# Nanobody substitutions against molybdopterin converting factor subunit 1

The target is molybdopterin converting factor subunit 1 from an unclassified Acidocella.

Target sequence: MRANAMQVLYFAWLRERIGKSAEELELPPGITTPAGLIAWLRTRGPGYEAAFIEDAKIRCAIDQEFQPLDATLDGAKEIAFFPPMTGG

Starting nanobody, numbered sequentially along the chain: QVQLQESGGGLVQAGGSLRLSCAASGTIFSDYGYGWYRQAPGKQREWVAGITRSGRPAYADFVKGRFTISRDNAKNTVFLQMNSLKPEDTAVYYCNRGTVTGSPYKDPWGKGTQVTVSS

A model of the two together, with the target as the first chain:
Amino acid sequence: MRANAMQVLYFAWLRERIGKSAEELELPPGITTPAGLIAWLRTRGPGYEAAFIEDAKIRCAIDQEFQPLDATLDGAKEIAFFPPMTGG
Amino acid sequence: QVQLQESGGGLVQAGGSLRLSCAASGTIFSDYGYGWYRQAPGKQREWVAGITRSGRPAYADFVKGRFTISRDNAKNTVFLQMNSLKPEDTAVYYCNRGTVTGSPYKDPWGKGTQVTVSS
């Protein structure tokens, strides 16, 4: 059976704080949005907690399309997390 | 290695409350986040709630404000206060420690504590 894993990518200072640029995760049932995924990841370890300390500083792309943090993850193969565009 | 022991389950009528405890030993409790999970017969184990090492809570959508996770570092214990219980909350509840890398849950699951909610 193929693993029902999602590819998760981390960029910029998220990558630095988490200590990896990518990983494959099997999401527990009940995690349906990027905001939910972030909340769960925070509890996985101090790197994730430090990276995801403020939702307002996090943007995501689901399957290479920018999406809000309350978008659905249903059917998604990949999500990328990165900081907002430069402040100016 | 780490040992996590769940307790506080029981039989309760719908609308009732239970407080689950997860006592940790063999670890530096304050260094980790923790989570509660549940598994009903024939279903996959699902995430219920989590708490970071700094005490920030997180909840699965189905919780809808009915459960509160907390931790007491002095007692090496994580709690799950469950209110407004429904029959669909019937399950064995497990706690588990987060990992540094977000790897699959490497610590063995404990025996859990049974929560049964009757109508």
């Amino acid at each position: 059976m193929r693993a029902n894993a999602m590819q998760v990518l981390y960029f910029a200072w998220l990558r630095e704080r988490i200590g990896k640029s990518a990983e494959e995760l099997e999401l527990p049932p009940g995690i349906t949005t990027p905001a939910g995924l972030i909340a769960w990841l925070r509890t996985r370890g101090p790197g994730y907690e430090a990276a995801f300390i403020e939702d307002a500083k996090i943007r995501c792309a689901i399957d290479q399309e920018f999406q809000p943090l309350d978008a659905t993850l249903d059917g998604a193969k990949e999500i990328a997390f990165f900081p907002p565009m430069t402040g100016g | 290695q780490v040992q996590l022991q769940e307790s506080g389950g029981g039989l309760v009528q719908a609308g009732g409350s239970l407080r689950l405890s997860c006592a940790a030993s063999g670890t530096i409790f304050s260094d980790y986040g923790y989570g509660w999970y549940r598994q009903a017969p024939g279903k996959q184990r699902e995430w219920v709630a989590g708490i970071t090492r700094s005490g920030r809570p997180a909840y699965a959508d189905f919780v809808k404000g009915r459960f509160t996770i907390s931790r007491d570092n002095a007692k090496n214990t994580v709690f799950l206060q469950m209110n407004s219980l429904k029959p669909e909350d019937t399950a064995v509840y497990y706690c588990n420690r987060g990992t540094v890398t977000g790897s699959p849950y490497k610590d063995p699951w404990g025996k859990g504590t049974q929560v049964t909610v009757s109508s």

All structures and changes in binding described here are computed predictions, not laboratory measurements.

1. The candidate T52Q+T99Q ranks far lower than the starting design, which remains the running best. Binder T52, in CDR2, lies against target R42, T43 and E49 and hydrogen-bonds to E49, while T99, in CDR3, forms a main-chain hydrogen bond with the backbone of target R44. Glutamine is also polar but reaches farther, and may not fit where threonine does. The candidate has no reliable pose in which to check this.

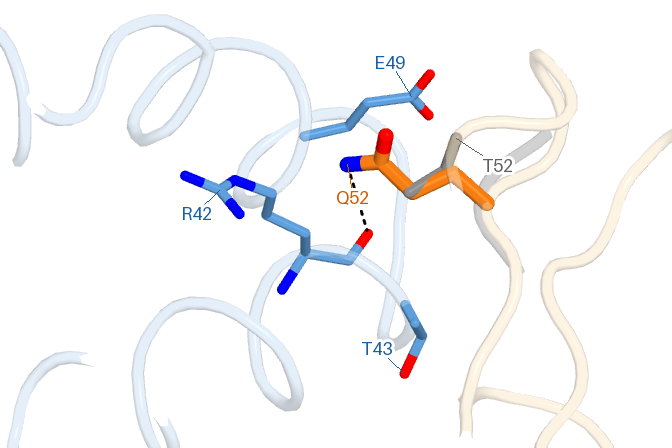
T52Q beside target R42, T43 and E49, with the old side chain gray, the new one orange and target residues blue. These views use one predicted model apiece and draw its polar contacts as dashes; a bond that most other predictions lack is treated as absent in the text.

2. G50D+I51V gives a large predicted loss. Both CDR2 residues originally only graze target T43, and the model cannot place the altered binder with confidence. Adding a carboxylate where glycine has no side chain seems more disruptive than trimming isoleucine to valine, but the two effects cannot be separated.

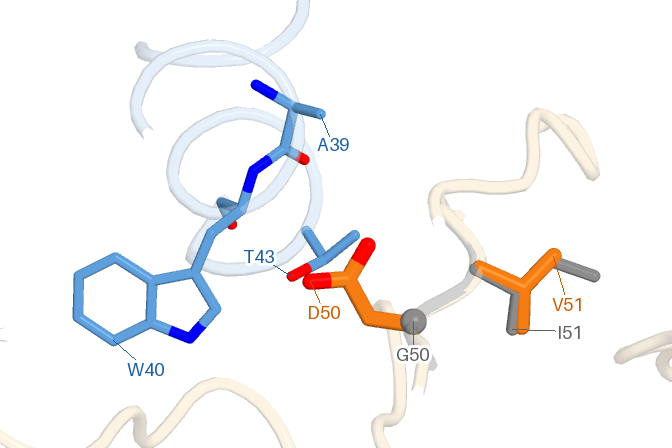
G50D+I51V laid onto the earlier pose, with target A39, W40 and T43.

3. With R56K+G98L+S103Y, predicted binding is greatly reduced. Binder R56, in CDR2, rests on target R42 despite their like charges and hydrogen-bonds to the backbone of target I53. Lysine keeps the charge but lacks the flat guanidinium group that lets arginines stack. The two CDR3 substitutions add bulk at light contacts, G98 with target T43 and R44, and S103 with R44. No dependable pose emerges, and any of the three could be responsible.

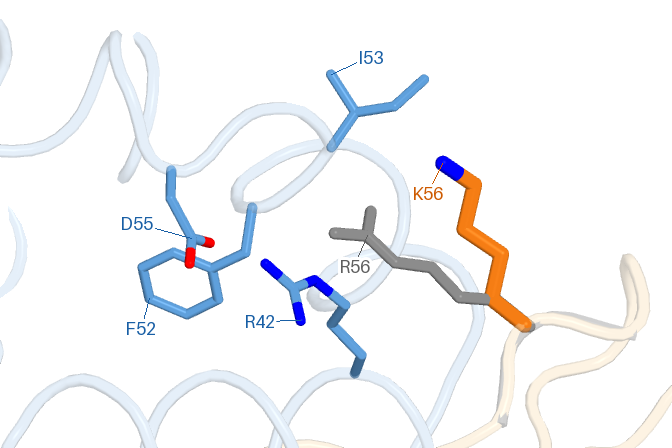
R56K laid onto the earlier pose, with target R42, F52, I53 and D55.

4. R53D+S103G is predicted to be strongly deleterious, and its placement is uncertain. In CDR2, aspartate replaces a long, positive side chain that lies on target P46 with a short, negative one. In CDR3, glycine removes a side chain from a residue that brushes target R44. Lost packing, reversed charge and a looser loop are all possible causes.

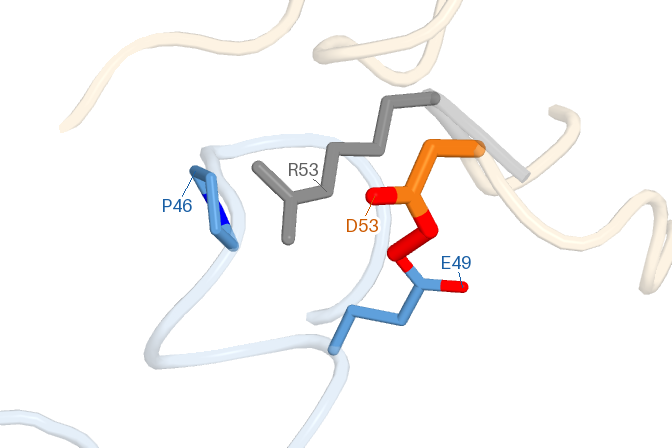
R53D with target P46 and E49.

5. The single substitution T101V ranks far below the running best. This CDR3 threonine has no persistent contact with the target, and the valine candidate has no settled pose, so contacts do not explain the result. Valine is nearly the same shape as threonine but has a methyl in place of the hydroxyl, which suggests that polarity matters at this point in the loop.

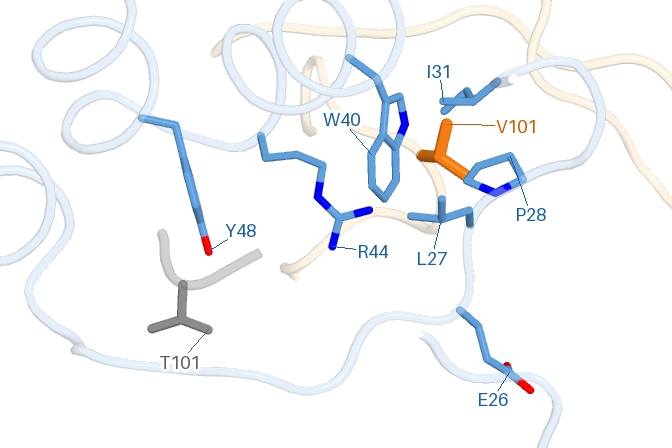
T101V laid onto the earlier pose, with nearby target residues including W40, R44 and Y48.

6. A large predicted loss follows G50N+S103I. The original residues make only glancing contacts, with target T43 and R44 respectively, and the candidate cannot be positioned reliably. Asparagine is neutral, yet like aspartate at binder position 50 it accompanies a steep fall. Lack of room there could account for both results, although each candidate carries a second substitution.

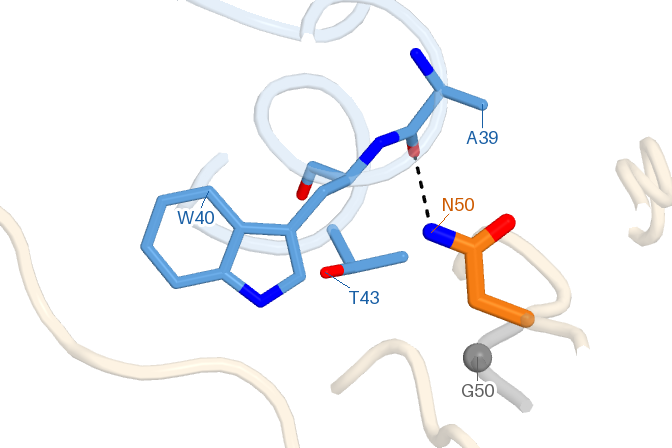
G50N with target A39, W40 and T43.

7. T52A+T101I also ranks far lower, with no trustworthy pose. Alanine cannot supply the side-chain hydrogen bond that binder T52 offers target E49, and it has less surface to set against target R42 and T43. Isoleucine makes binder position 101 hydrophobic, as valine does. Either change might be enough to cause the loss.

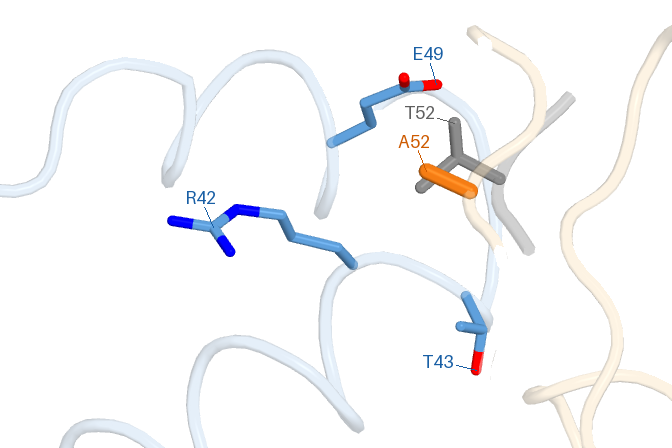
T52A with target R42, T43 and E49.

8. R53E alone sharply reduces predicted binding. The CDR2 arginine that covers target P46 gives way to an acid, and the model no longer settles on a binding arrangement. Repulsion from nearby target E49 is a reasonable inference, and it would apply equally to the earlier aspartate at this position.

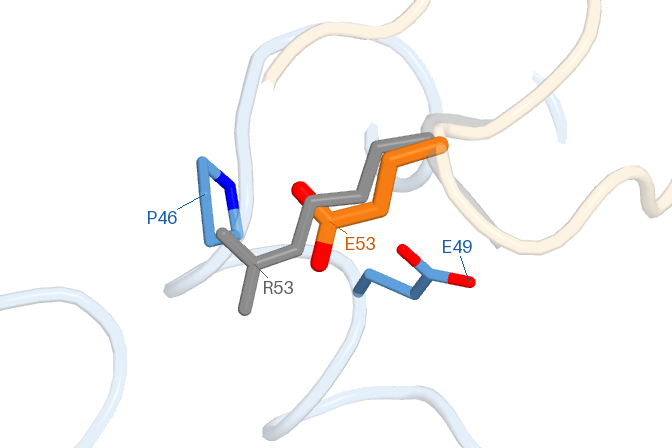
R53E with target P46 and E49.

9. T101S+S103N ranks far higher and becomes the running best. Binder position 101, previously without a steady partner, now lightly touches target K20, E23, L25 and Y48. N103 forms a backbone hydrogen bond to target R44, which S103 only skims, and neighboring binder P104 comes to rest on target W40. These small polar residues appear to let CDR3 sit closer to the target. Serine keeps the hydroxyl that valine and isoleucine lack, but the gain belongs to the pair.

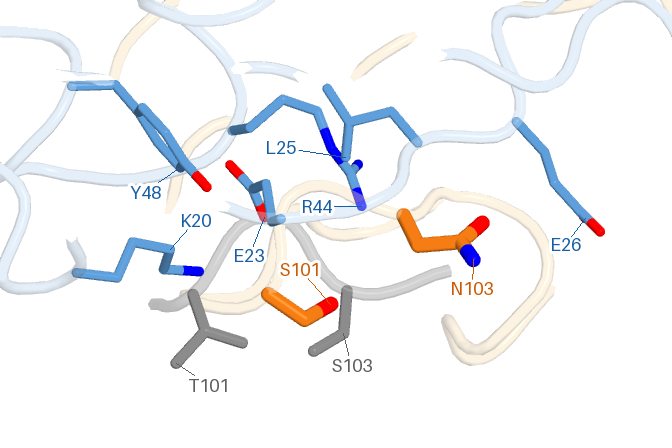
T101S+S103N with target K20, E23, L25, E26, R44 and Y48.

10. G98M is predicted to be strongly deleterious and is not kept. The CDR3 glycine has only marginal contact with target T43 and R44, and the methionine candidate yields no reliable pose. In this loop sequence, a long side chain may be hard to accommodate, or the backbone may need the flexibility of glycine.

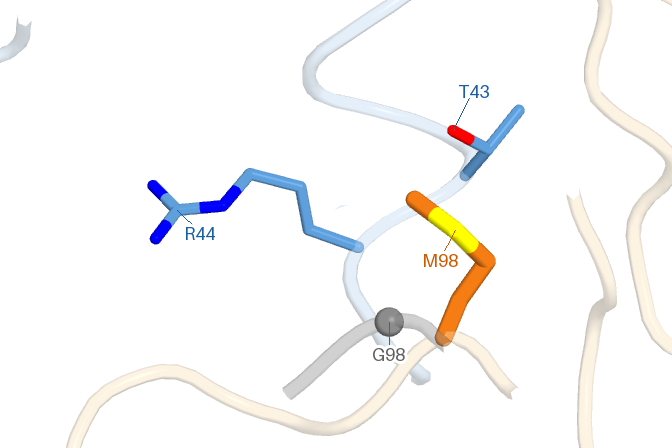
G98M with target T43 and R44.

11. T99S brings a predicted gain and joins the running best. Threonine and serine make the same backbone-to-backbone hydrogen bond with target R44, so the contacts offer no explanation. Removing the branching methyl may ease the conformation of CDR3 while preserving that bond.

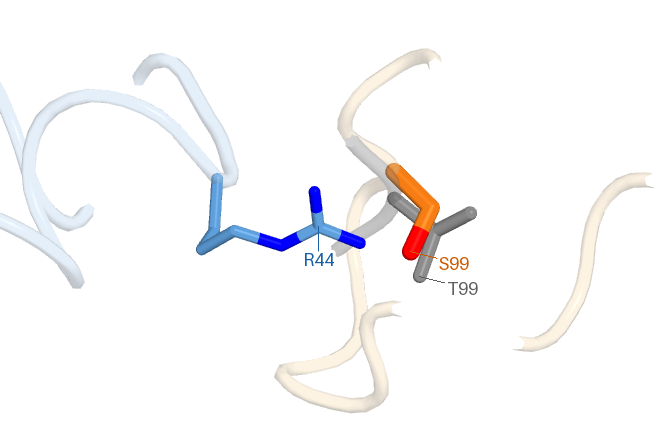
T99S with target R44.

12. Predicted binding is improved by G98M+V100P, and both substitutions are carried forward. Binder M98 now lies against target W40, T43 and R44, filling space that glycine leaves open. P100 makes a backbone hydrogen bond to target K20, whereas valine only brushes K20, R44 and Y48.

The rest of CDR3 adjusts around target R44. Binder S99 trades its backbone-to-backbone bond for a different backbone hydrogen bond to that residue, G102 gains one, and P104 leans against it. Since G98M alone is a large predicted loss in candidate 10, its effect seems to depend on its neighbors. Proline may shape the loop so that methionine fits, though S99 is also new since then.

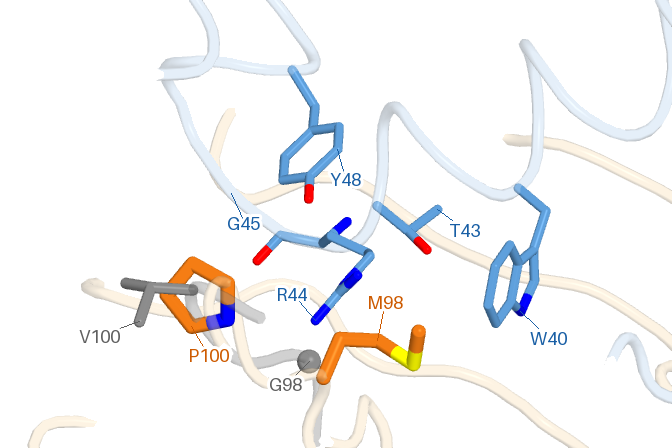
G98M+V100P with target W40, T43, R44, G45 and Y48.

13. The candidate G50K+S54K+N103Y ranks far below the running best and has no well-defined pose. In CDR2, one lysine replaces the glycine beside target T43, and the other replaces a serine that hydrogen-bonds to target E49. In CDR3, tyrosine enlarges a residue that by now only grazes target R44. Lysine could in principle pair with E49, but three bulkier side chains together may crowd the interface.

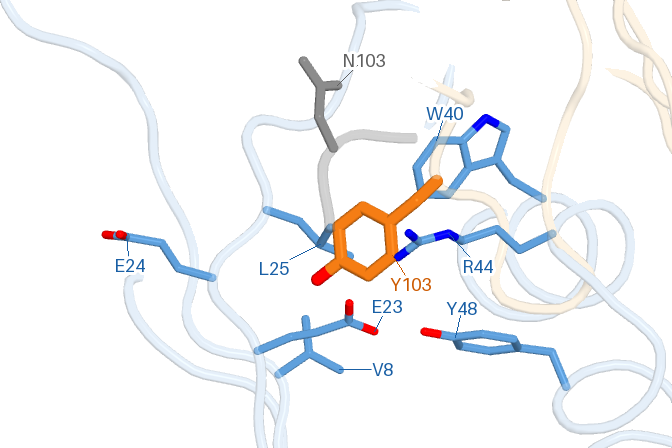
N103Y laid onto the earlier pose, with nearby target residues including L25, W40, R44 and Y48.

14. R56E+S99K produces a large predicted loss. Glutamate might seem a better partner for target R42, but it cannot donate the hydrogen bond that binder R56 makes to the backbone of target I53. Lysine at binder position 99 brings length and positive charge to a residue whose backbone bonds to target R44. The pose is too uncertain to show which change matters more.

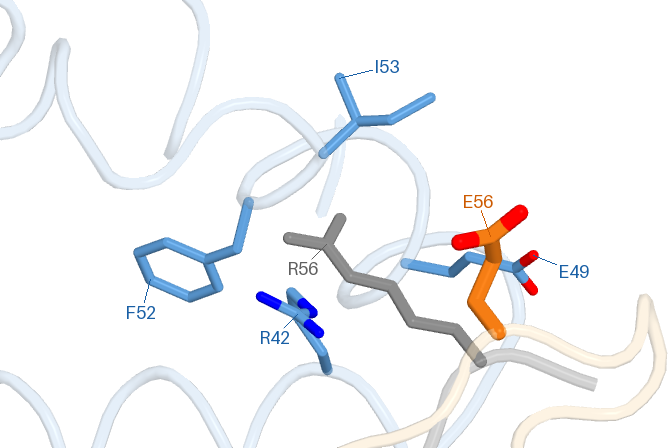
R56E with target R42, E49, F52 and I53.

15. With R56D+G102E, predicted binding is again greatly reduced. Binder D56 does form a salt bridge with target R42, but it also sits close to the like charge of target E49, and arginine's packing on R42 and bond to target I53 are gone. In CDR3, E102 makes only faint contact with target K20 and R44, losing the backbone hydrogen bond that glycine makes to R44. The new salt bridge apparently does not make up for these combined costs.

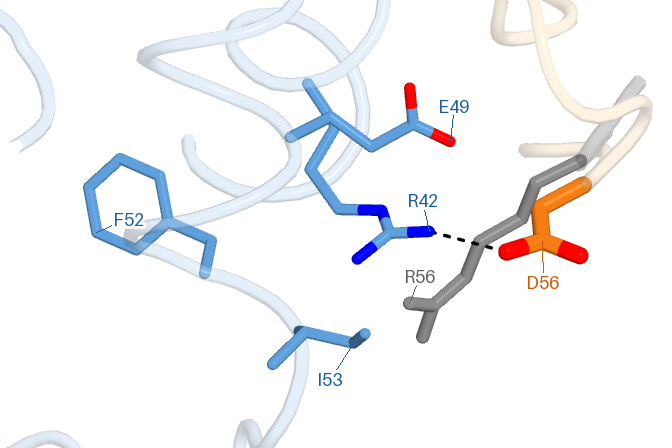
R56D with target R42, E49, F52 and I53.

16. T52I+S99D ranks far lower, and the model finds no convincing placement. Isoleucine keeps the branched shape of binder T52 but has no hydroxyl for target E49. Aspartate at binder position 99 offers a charge complementary to target R44, yet the existing bond there comes from the binder's backbone and needs no such charge. The substitutions cannot be judged individually.

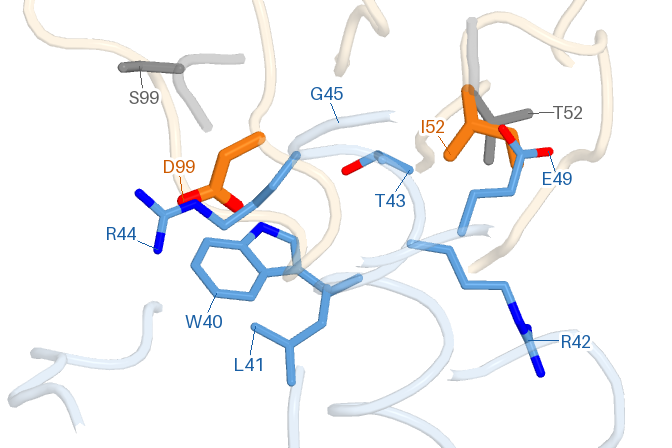
T52I+S99D laid onto the earlier pose, with nearby target residues including R42, T43, R44 and E49.

17. P104Y is predicted to be deleterious, so the running best stays as it is. The CDR3 proline lies against target L25, W40 and R44, while tyrosine keeps W40 and exchanges the other two for target P28. Binder R53 picks up contact with target P46, but framework Y37 loses its hydrogen bond to target W40, and binder Y105 no longer rests on that tryptophan. The larger ring seems to make its contacts at its neighbors' expense.

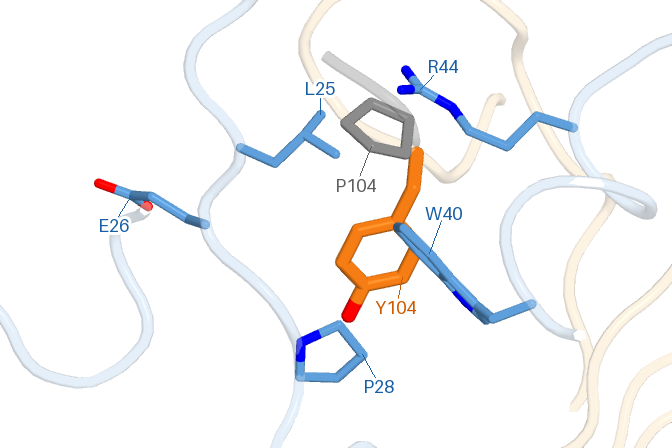
P104Y with target L25, E26, P28, W40 and R44.

18. A58G+P104Y+D107N ranks higher and becomes the running best. Binder Y104 again lies on target P28 and W40, and Y105 again leaves W40. This time Y105 packs against target E26 and hydrogen-bonds to it, and binder Y37 keeps its bond to W40.

In CDR2, glycine at position 58 loosens the contact with target A39. CDR3 position 107 has no lasting target contact as either aspartate or asparagine. Because P104Y alone is a predicted loss, one or both companions probably help the loop accommodate it, perhaps by freeing space or removing a negative charge.

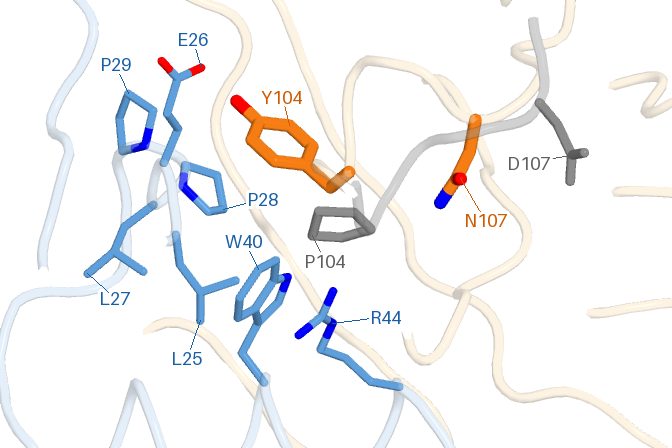
P104Y+D107N with nearby target residues including E26, P28, W40 and R44.

The best design overall is candidate 18, which carries A58G+G98M+T99S+V100P+T101S+S103N+P104Y+D107N. It ranks far higher than the starting nanobody, and its interface is predicted with confidence.

Final sequence: QVQLQESGGGLVQAGGSLRLSCAASGTIFSDYGYGWYRQAPGKQREWVAGITRSGRPGYADFVKGRFTISRDNAKNTVFLQMNSLKPEDTAVYYCNRMSPSGNYYKNPWGKGTQVTVSS

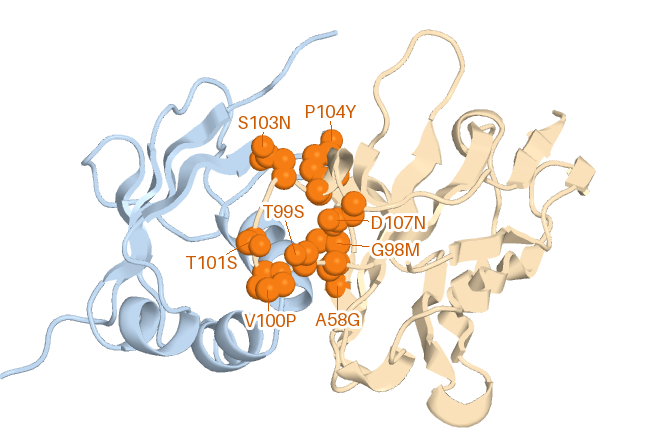
The whole final complex, with the target pale blue, the binder pale orange and side chains that differ from the start as orange spheres.

On this target, the predictions favor nonpolar and aromatic cover for the patch around P28 and W40. Binder W47, Y37 and Y104 meet both residues, and M98 adds packing on target W40, T43 and R44. M98 and Y104 are favored only with accompanying substitutions, so they are best transferred with that context. The framework, left unchanged throughout, also sets binder Q44 and E46 against target P29 and A60 against target G30, while binder D61 hydrogen-bonds to target T32.

In CDR2, the predictions favor keeping the short hydroxyl side chains of T52 and S54 for target E49, and the arginine at position 56 for target R42 and the I53 backbone. In CDR3, they favor small or polar residues at positions 99 and 101 to 103, with proline at 100. This loop relies heavily on its backbone, bonding to target R44 through S99 and G102 and to target K20 through P100, while binder Y105 reaches target E26.

The changes to avoid, on these predictions, are an acid at binder position 53 and a hydrophobic residue at 101. Side chains at position 50, replacements for T52 or R56, and large or charged residues at 99, 102 or 103 also appear unfavorable, although that evidence comes only from combined substitutions.